# Nanobody design against a Clostridium helix-turn-helix protein

A phenylalanine on a helix near the N-terminus marks the centre of this site on a helix-turn-helix domain-containing protein from Clostridium. The binder is a 122-residue nanobody. Every structure and outcome described here is a computed prediction, and none has been tested by experiment.

Target sequence: MSKVLFLRRGYAIPQELVADKLGISRKTLRKKEKGEGDFTKSEMIAYTDILKNYDPELTVDEIFFN

Starting nanobody: EVQLQASGGGFVQPGGSLRLSCAASGSTSSIKPMGWFRQAPGKEREFVSAIWLDEPGVSYYADSVKGRFTISRDNSKNTVYLQMNSLRAEDTATYYCAPPGARLFSGDYRYWGQGTQVTVSS

This is the structural model for those sequences.
Amino acid sequence: MSKVLFLRRGYAIPQELVADKLGISRKTLRKKEKGEGDFTKSEMIAYTDILKNYDPELTVDEIFFN
Amino acid sequence: EVQLQASGGGFVQPGGSLRLSCAASGSTSSIKPMGWFRQAPGKEREFVSAIWLDEPGVSYYADSVKGRFTISRDNSKNTVYLQMNSLRAEDTATYYCAPPGARLFSGDYRYWGQGTQVTVSS
Repeated sequence: MSKVLFLRRGYAIPQELVADKLGISRKTLRKKEKGEGDFTKSEMIAYTDILKNYDPELTVDEIFFN
Repeated sequence: EVQLQASGGGFVQPGGSLRLSCAASGSTSSIKPMGWFRQAPGKEREFVSAIWLDEPGVSYYADSVKGRFTISRDNSKNTVYLQMNSLRAEDTATYYCAPPGARLFSGDYRYWGQGTQVTVSS
């Protein structure tokens, strides 16, 4: 389980909402959340922006690079 | 106010096991995730594991402990556990638990309690 998947499930954020914001399919999102593909820089930023609605102090580095 | 007490540390040989407990008391109704962090002498505090309190099947582990450590909770006791198996010398550290409200992965202190020492020595 990746950090981003842990956060999304804990905040109960719908997979479709994230996929739409990132501009990718739910299938692609599911693969990337499992670590079966890398997020692009723009996808990381968009995902982090969604998560900041729940914890404003979250950063791209915390979620994707540590 | 929330008070945290980490316990269960000790001395163990490599390959051994320990079970840590983090008991929370006080006003815990808003607590959602809880986490474990550790700090070895001369090193920065590092994330170990976290679990969502209202979704106990949702947990996360640092790569260095994945497959060896298991985080769990007992809702009736407001307690989070860390089962540590297959311990190694590099697991030697003071272990701390952090309540919801701290930054989950950076370990920003708001409710840090006293840590519990884990020493793995051959």

Numbering runs sequentially along each chain, with no antibody scheme applied. At the start, target Phe6 is surrounded by the binder's Ala50, Trp52 and Val58 from CDR2, Tyr60 from the framework and Phe105 from CDR3. Binder Arg103 forms a salt bridge with target Glu62. Each mutant is built on the best design so far and compared with it.

## CDR2 and CDR3 around target Phe6

Variant p.Pro100Tyr is predicted to be roughly affinity-preserving. Binder Pro100, in CDR3, has no lasting contact with the target, whereas the tyrosine rests against target Phe6. Two aromatic rings are natural partners, but the added contact brings no clear gain here, and the swap is not kept.

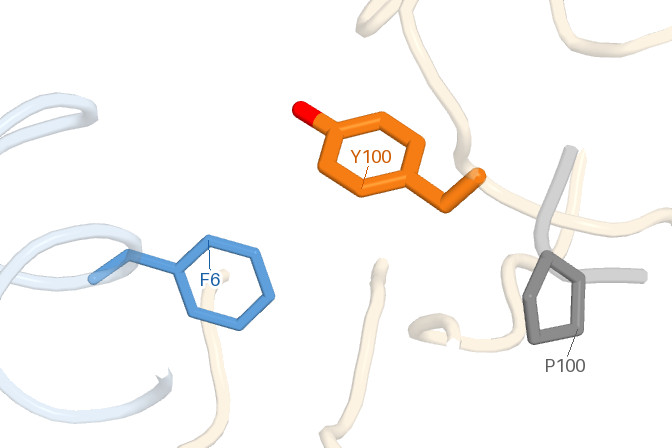
The p.Pro100Tyr swap beside target Phe6, with the old binder laid onto the new pose, the old side chain in gray, the new in orange and the target in blue. Throughout, dashed lines are the polar contacts of just the one model drawn; the description keeps to bonds found in a majority of the models.

In the p.Ala50Met + p.Arg103Val + p.Leu104Gly + p.Phe105Ile mutant, the predicted bond with the target is weaker than in the starting design. Beforehand, binder Ala50 lies against target Phe6, Arg103 pairs with target Glu62, Leu104 grazes target Leu7, and Phe105 covers target Lys3, Phe6 and Leu7. The mutant cannot be placed reliably, so its contacts are unknown. Crowding at position 50, the lost charge and the smaller CDR3 side chains could all contribute.

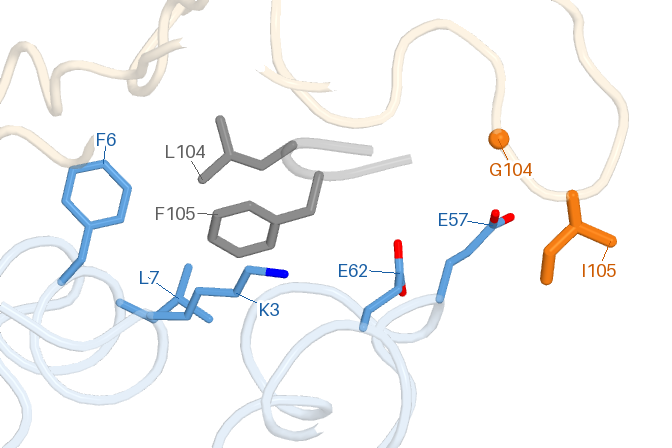
The p.Phe105Ile and p.Leu104Gly swaps, overlaid on the earlier pose, with target Lys3, Phe6, Leu7, Glu57 and Glu62.

Computationally, the binder carrying p.Ile51Leu + p.Val58Ile + p.Arg103Asn + p.Phe105Ile binds unfavorably compared with the starting design. In CDR2, Ile51 originally just brushes target Phe6, while Val58 fits against target Met1, Phe6 and Arg9. These two swaps are conservative, but the CDR3 pair removes both the charge facing target Glu62 and an aromatic ring on the helix. No dependable pose emerges, and no single swap can be blamed.

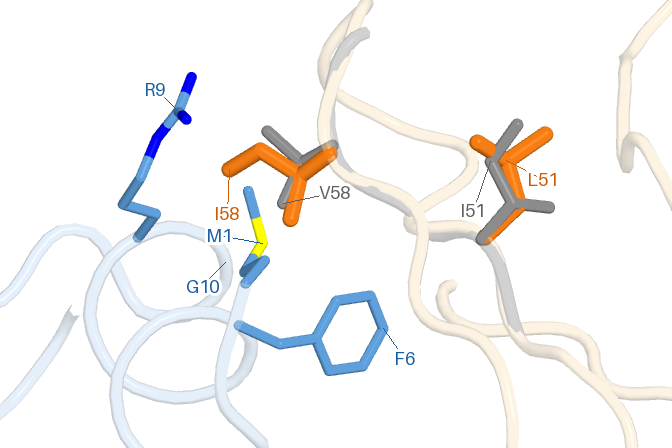
The p.Val58Ile and p.Ile51Leu swaps, overlaid on the earlier pose, with target Met1, Phe6, Arg9 and Gly10.

The p.Trp52Leu swap, when placed in the starting design, unfavorably shifts predicted binding. Binder Trp52 hydrogen-bonds to the backbone of target Phe6 and spreads across target Phe6, Leu7, Gly10 and Tyr11. Glycine leaves a shallow patch on a helix, well suited to a broad, flat ring. Leucine has neither that breadth nor a side-chain donor, which probably explains why the mutant finds no convincing position.

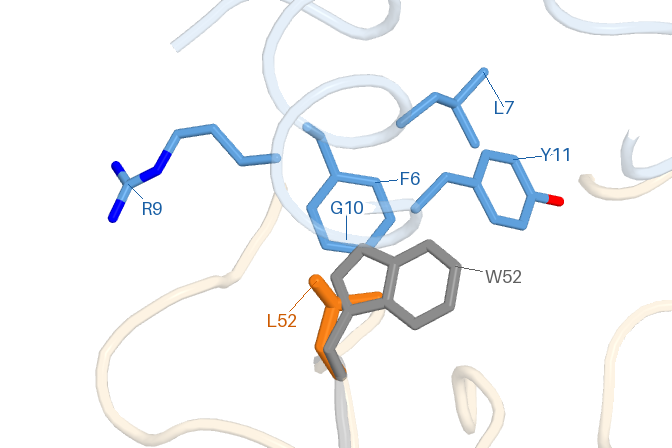
The p.Trp52Leu swap, overlaid on the earlier pose, with target Phe6, Leu7, Arg9, Gly10 and Tyr11.

Carrying p.Val58Tyr + p.Arg103Thr + p.Phe105Tyr + p.Ser106Lys, the modelled complex appears less stable than the starting one. Binder Val58 and Phe105, both against target Phe6, become larger and more polar. Binder Arg103 loses its charge, while Ser106, which only skims target Glu62, gains one. The pose is too uncertain to show whether the lysine reaches that glutamate, and the starting design remains the best design so far.

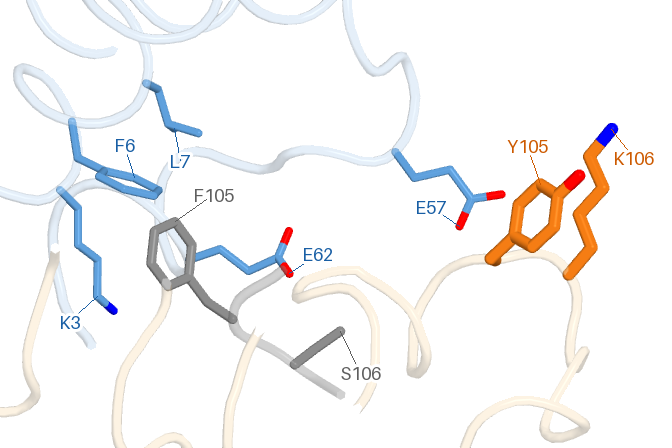
The p.Phe105Tyr and p.Ser106Lys swaps, overlaid on the earlier pose, with target Lys3, Phe6, Leu7, Glu57 and Glu62.

## The edges at target Gly10 and the acidic patch

The p.Asp54His swap leaves the nanobody a far stronger predicted binder. In CDR2, Asp54 makes no sustained contact, but histidine settles against target Gly10 and hydrogen-bonds to its backbone. Backbone carbonyls near the end of a helix are often free to accept a hydrogen bond, which histidine can donate and a charged aspartate cannot. That plausibly accounts for the gain, and His54 is carried forward.

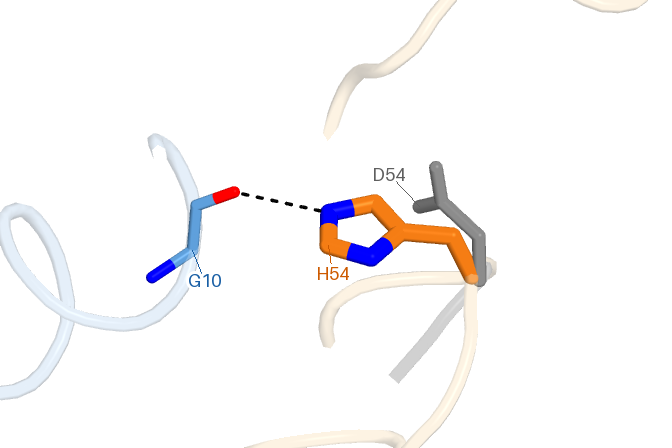
The p.Asp54His swap beside target Gly10.

Variant p.Ile51Arg + p.Ala102Thr + p.Arg103Glu + p.Phe105Asp is predicted to be sharply affinity-lowering. In the best design so far, binder Ile51 has only a glancing contact and Ala102 no regular one. Arg103 now just grazes target Glu57 and Glu62, while Phe105 still covers target Lys3, Phe6 and Leu7. The mutant has no trustworthy pose. Acidic side chains seem poorly suited both to the glutamates and to the hydrophobic helix face, though an arginine at position 51 could also disturb the nanobody's own packing.

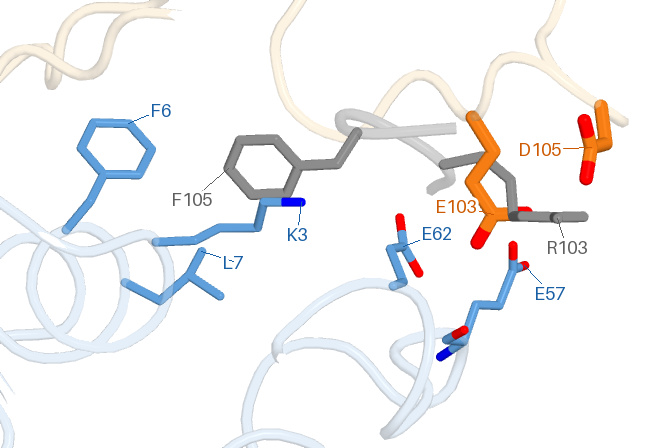
The p.Arg103Glu and p.Phe105Asp swaps, overlaid on the earlier pose, with target Lys3, Phe6, Leu7, Glu57 and Glu62.

In the p.Gly101Ser mutant, the computed bond with the target is weaker than in the best design so far. Binder Gly101, in CDR3, has no persistent partner, and serine makes only faint contact with target Asp55. The contacts do not explain the loss; in this setting the loop may benefit from glycine's backbone freedom.

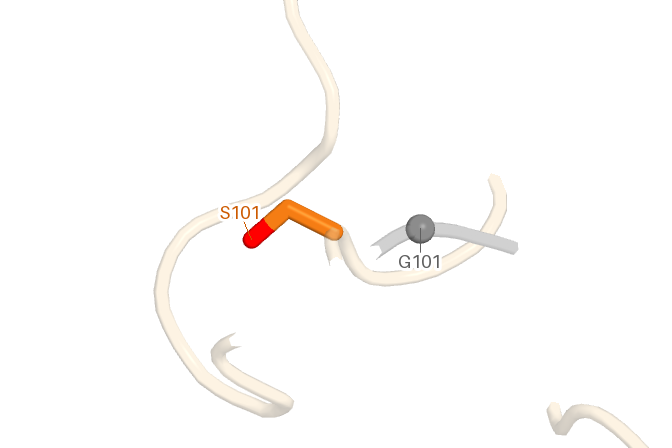
The p.Gly101Ser swap, with no target residue near enough to draw.

Computationally, the binder carrying p.Trp52Phe + p.His54Asp + p.Pro100Ile + p.Arg110Asp binds very unfavorably compared with the best design so far. The CDR2 swaps remove the side chains that hydrogen-bond to the backbone of target Phe6 and Gly10, whereas binder Pro100 and Arg110 have no stable contacts to lose. The mutant's placement is unresolved. Undoing p.Asp54His probably contributes, given its effect alone, but the other swaps may add to the damage.

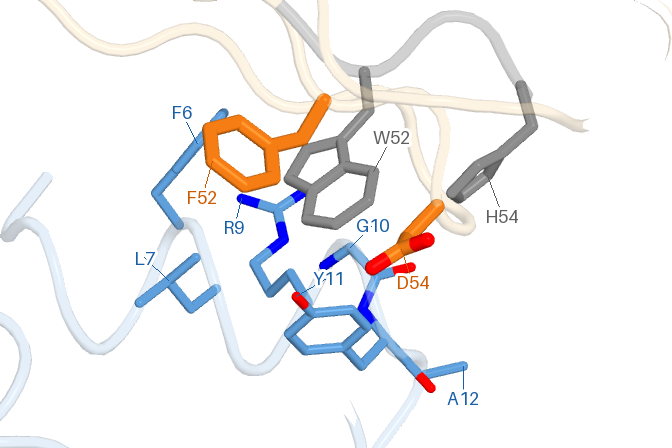
The p.Trp52Phe and p.His54Asp swaps, overlaid on the earlier pose, with target Phe6, Leu7 and Arg9 through Ala12.

## The pocket for target Phe6 and its neighboring loops

The p.Pro33Met swap, when placed in the best design so far, favorably shifts predicted binding. This CDR1 position touches target Phe6 both before and after, and binder Arg103 now also lies against target Glu62. A flexible, hydrophobic methionine may fit the ring better than proline does, although the benefit could be partly indirect. Met33 is carried forward with His54.

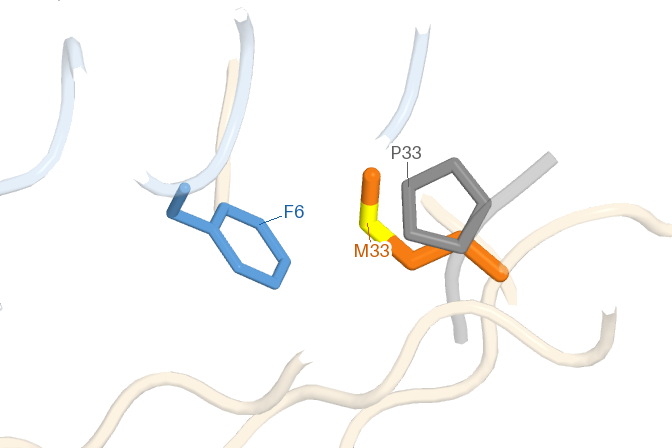
The p.Pro33Met swap beside target Phe6.

Carrying p.Ala50Leu, the modelled complex appears far less stable than the best design so far. Binder Ala50 by now touches target Phe6 only lightly. Leucine makes fuller contact, but binder Leu104 loses its hold on target Leu7. The likely reading is that the pocket has little room to spare, so extra bulk at this position disrupts packing nearby.

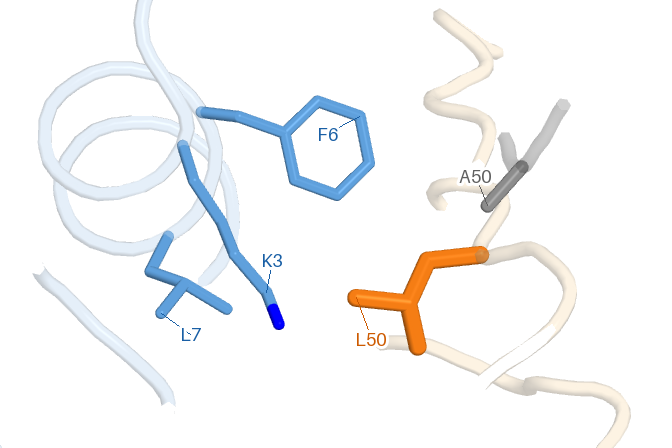
The p.Ala50Leu swap with target Lys3, Phe6 and Leu7.

Tried again with Met33 present, p.Gly101Ser leaves the nanobody a weaker predicted binder. Where glycine makes no lasting contact, serine again only brushes target Asp55, and binder Ala102 gains contact with target Glu57. These small additions do not account for the decline, and Gly101 stays.

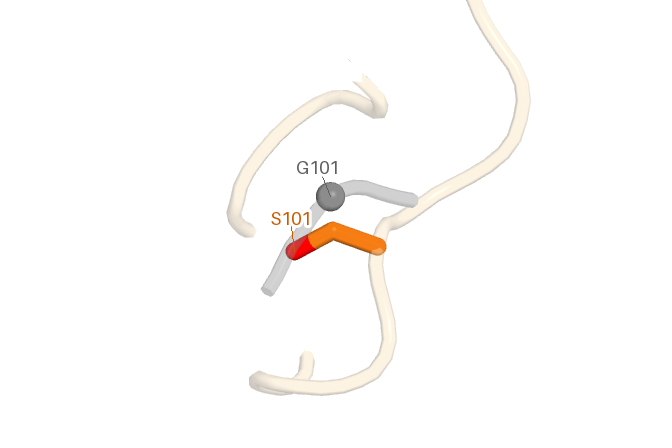
The p.Gly101Ser swap in the Met33 design, with no target residue within drawing distance.

## The helix face from target Phe6 to Tyr11

Variant p.Trp52Phe is predicted to be affinity-lowering. Phenylalanine still covers target Phe6, Gly10 and Tyr11, but gives up tryptophan's contact with target Leu7 and its hydrogen bond to the Phe6 backbone. Binder His54 loses both its bond and its packing at target Gly10, and binder Tyr60 leaves target Met1, although Val58 gains contact with that glycine. In this arrangement, an aromatic ring alone seems unable to replace the larger indole and its donor.

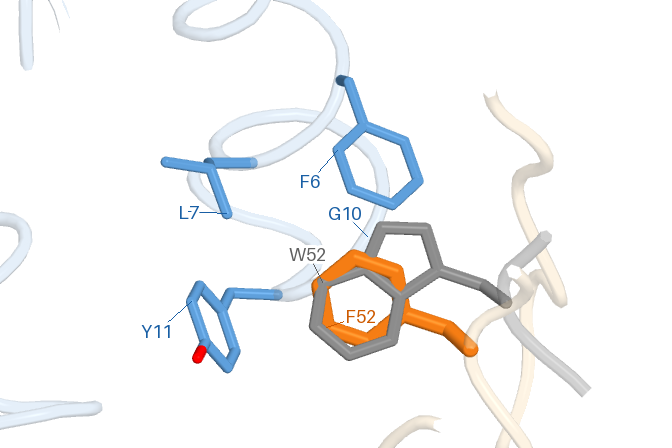
The p.Trp52Phe swap with target Phe6, Leu7, Gly10 and Tyr11.

In the p.Gly57Met mutant, the predicted bond with the target is far weaker than in the best design so far. Neither residue at this CDR2 position holds a contact with the target, yet the binder moves. Its Val58 comes off target Phe6, its Arg103 comes off target Glu62, and its Leu104 loses a backbone hydrogen bond to the same glutamate. Glycine may permit a turn in CDR2 that methionine cannot easily adopt, with effects across the interface.

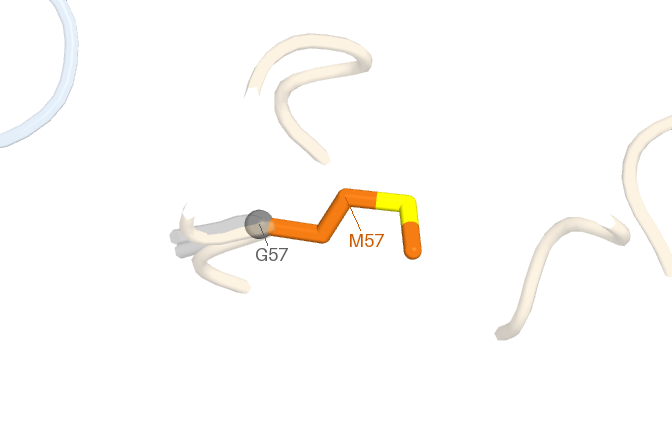
The p.Gly57Met swap, with no target residue close enough to show.

Computationally, the binder carrying p.Trp52Ala + p.Pro100Tyr + p.Gly101Ser + p.Ala102Gly binds favorably compared with the best design so far. Binder Ala52 only skims target Phe6 and Gly10, giving up tryptophan's hydrogen bond and broad coverage. The pose shifts, and a stretch of CDR3 that had only grazed target Glu57, through Ala102, now engages. Tyr100 lies against target Phe6. Ser101 contacts and hydrogen-bonds to target Asp55, while its backbone bonds to target Tyr11, and the backbone of Gly102 bonds to target Lys3.

CDR1 also gains ground, with Lys32 meeting target Tyr11 and Met33 reaching target Leu7 and Gly10. In exchange, binder Tyr60, Leu104 and Phe105 lose contact with target Met1, Leu7 and Lys3, respectively. Tried alone in earlier designs, p.Pro100Tyr is neutral, while p.Gly101Ser and the smaller residues tested at position 52 are unfavorable, so the gain probably depends on the combination. Removing the indole may let the helix settle closer to CDR1 and CDR3. No single swap can take the credit, and all four are carried forward.

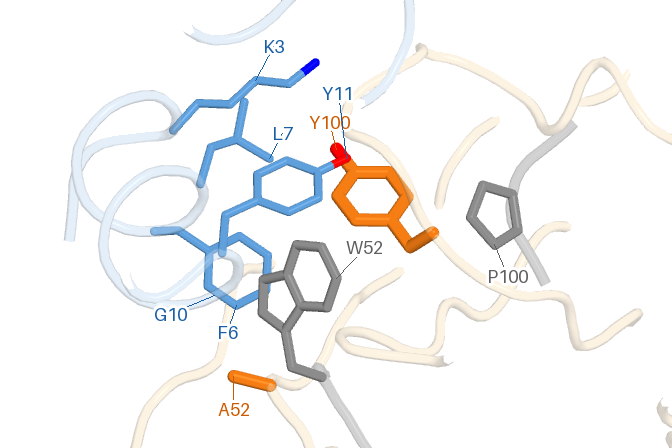
The p.Trp52Ala and p.Pro100Tyr swaps with target Lys3, Phe6, Leu7, Gly10 and Tyr11.

The p.His54Asn swap, when placed in the best design so far, leaves predicted binding about where it was. In the shifted pose, binder His54 no longer has a consistent partner. Asparagine hydrogen-bonds to the backbone of target Arg9, while binder Arg103 loses its packing against target Glu62. The gain and loss may offset each other, and His54 stays.

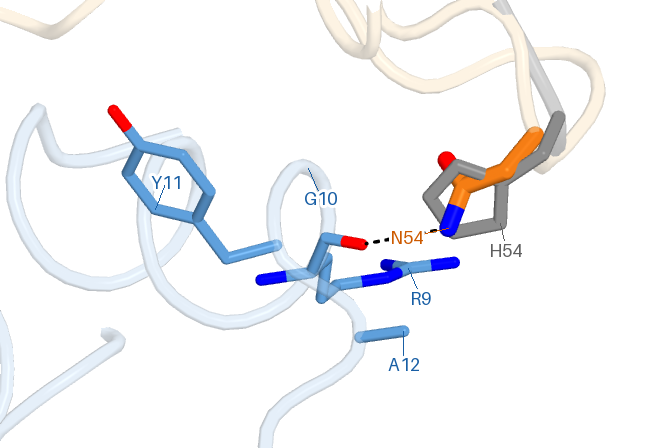
The p.His54Asn swap with target Arg9, Gly10, Tyr11 and Ala12.

## The interface as a whole

The best design overall carries p.Pro33Met + p.Trp52Ala + p.Asp54His + p.Pro100Tyr + p.Gly101Ser + p.Ala102Gly. It is predicted to bind far better than the starting nanobody, and its interface is modelled with confidence.

Final nanobody: EVQLQASGGGFVQPGGSLRLSCAASGSTSSIKMMGWFRQAPGKEREFVSAIALHEPGVSYYADSVKGRFTISRDNSKNTVYLQMNSLRAEDTATYYCAPYSGRLFSGDYRYWGQGTQVTVSS

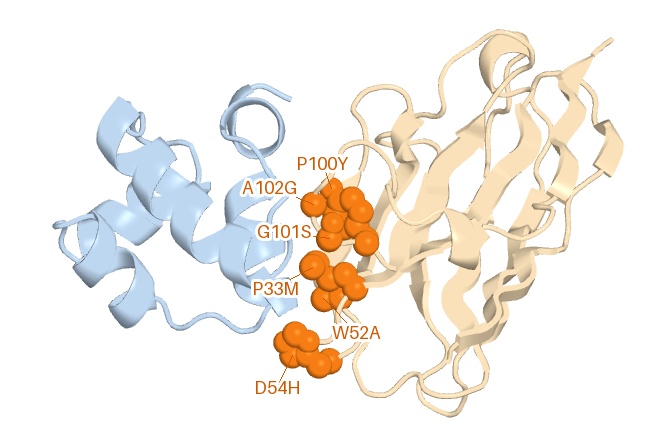
The whole final complex, with the target in pale blue, the binder in pale orange and the side chains that differ from the start as orange spheres.

The predictions favor a hydrophobic enclosure for target Phe6, built from a flexible Met33, a small Ala50, a compact Val58 and the aromatic Tyr60 and Tyr100 of the binder. Around it they favor complementary polar groups. Binder Arg103 lies along target Asp55, Glu57 and Leu58 and forms a salt bridge with target Glu62, while binder Glu55 pairs with target Arg9. Binder Lys32 rests on target Tyr11, and binder Leu104 on target Glu62 and Asn66.

Other preferences depend on the pose. In the earlier arrangement, the predictions favor tryptophan at binder position 52 and histidine at 54, both bonding to the target backbone, together with glycine at 101. In the final one, they favor Ala52, Tyr100, Ser101 and Gly102 as a set, with CDR3 hydrogen-bonding to target Lys3, Tyr11 and Asp55.

The predictions argue against adding bulk at binder position 50, putting a large residue in place of binder Gly57, and shrinking Trp52 or introducing Ser101 in isolation. Every mutant that replaces binder Arg103 and Phe105 also fares worse, although those two are never changed separately. The safer expectation is to keep a positive charge facing the target's acidic patch and to keep acidic side chains off its hydrophobic helix face.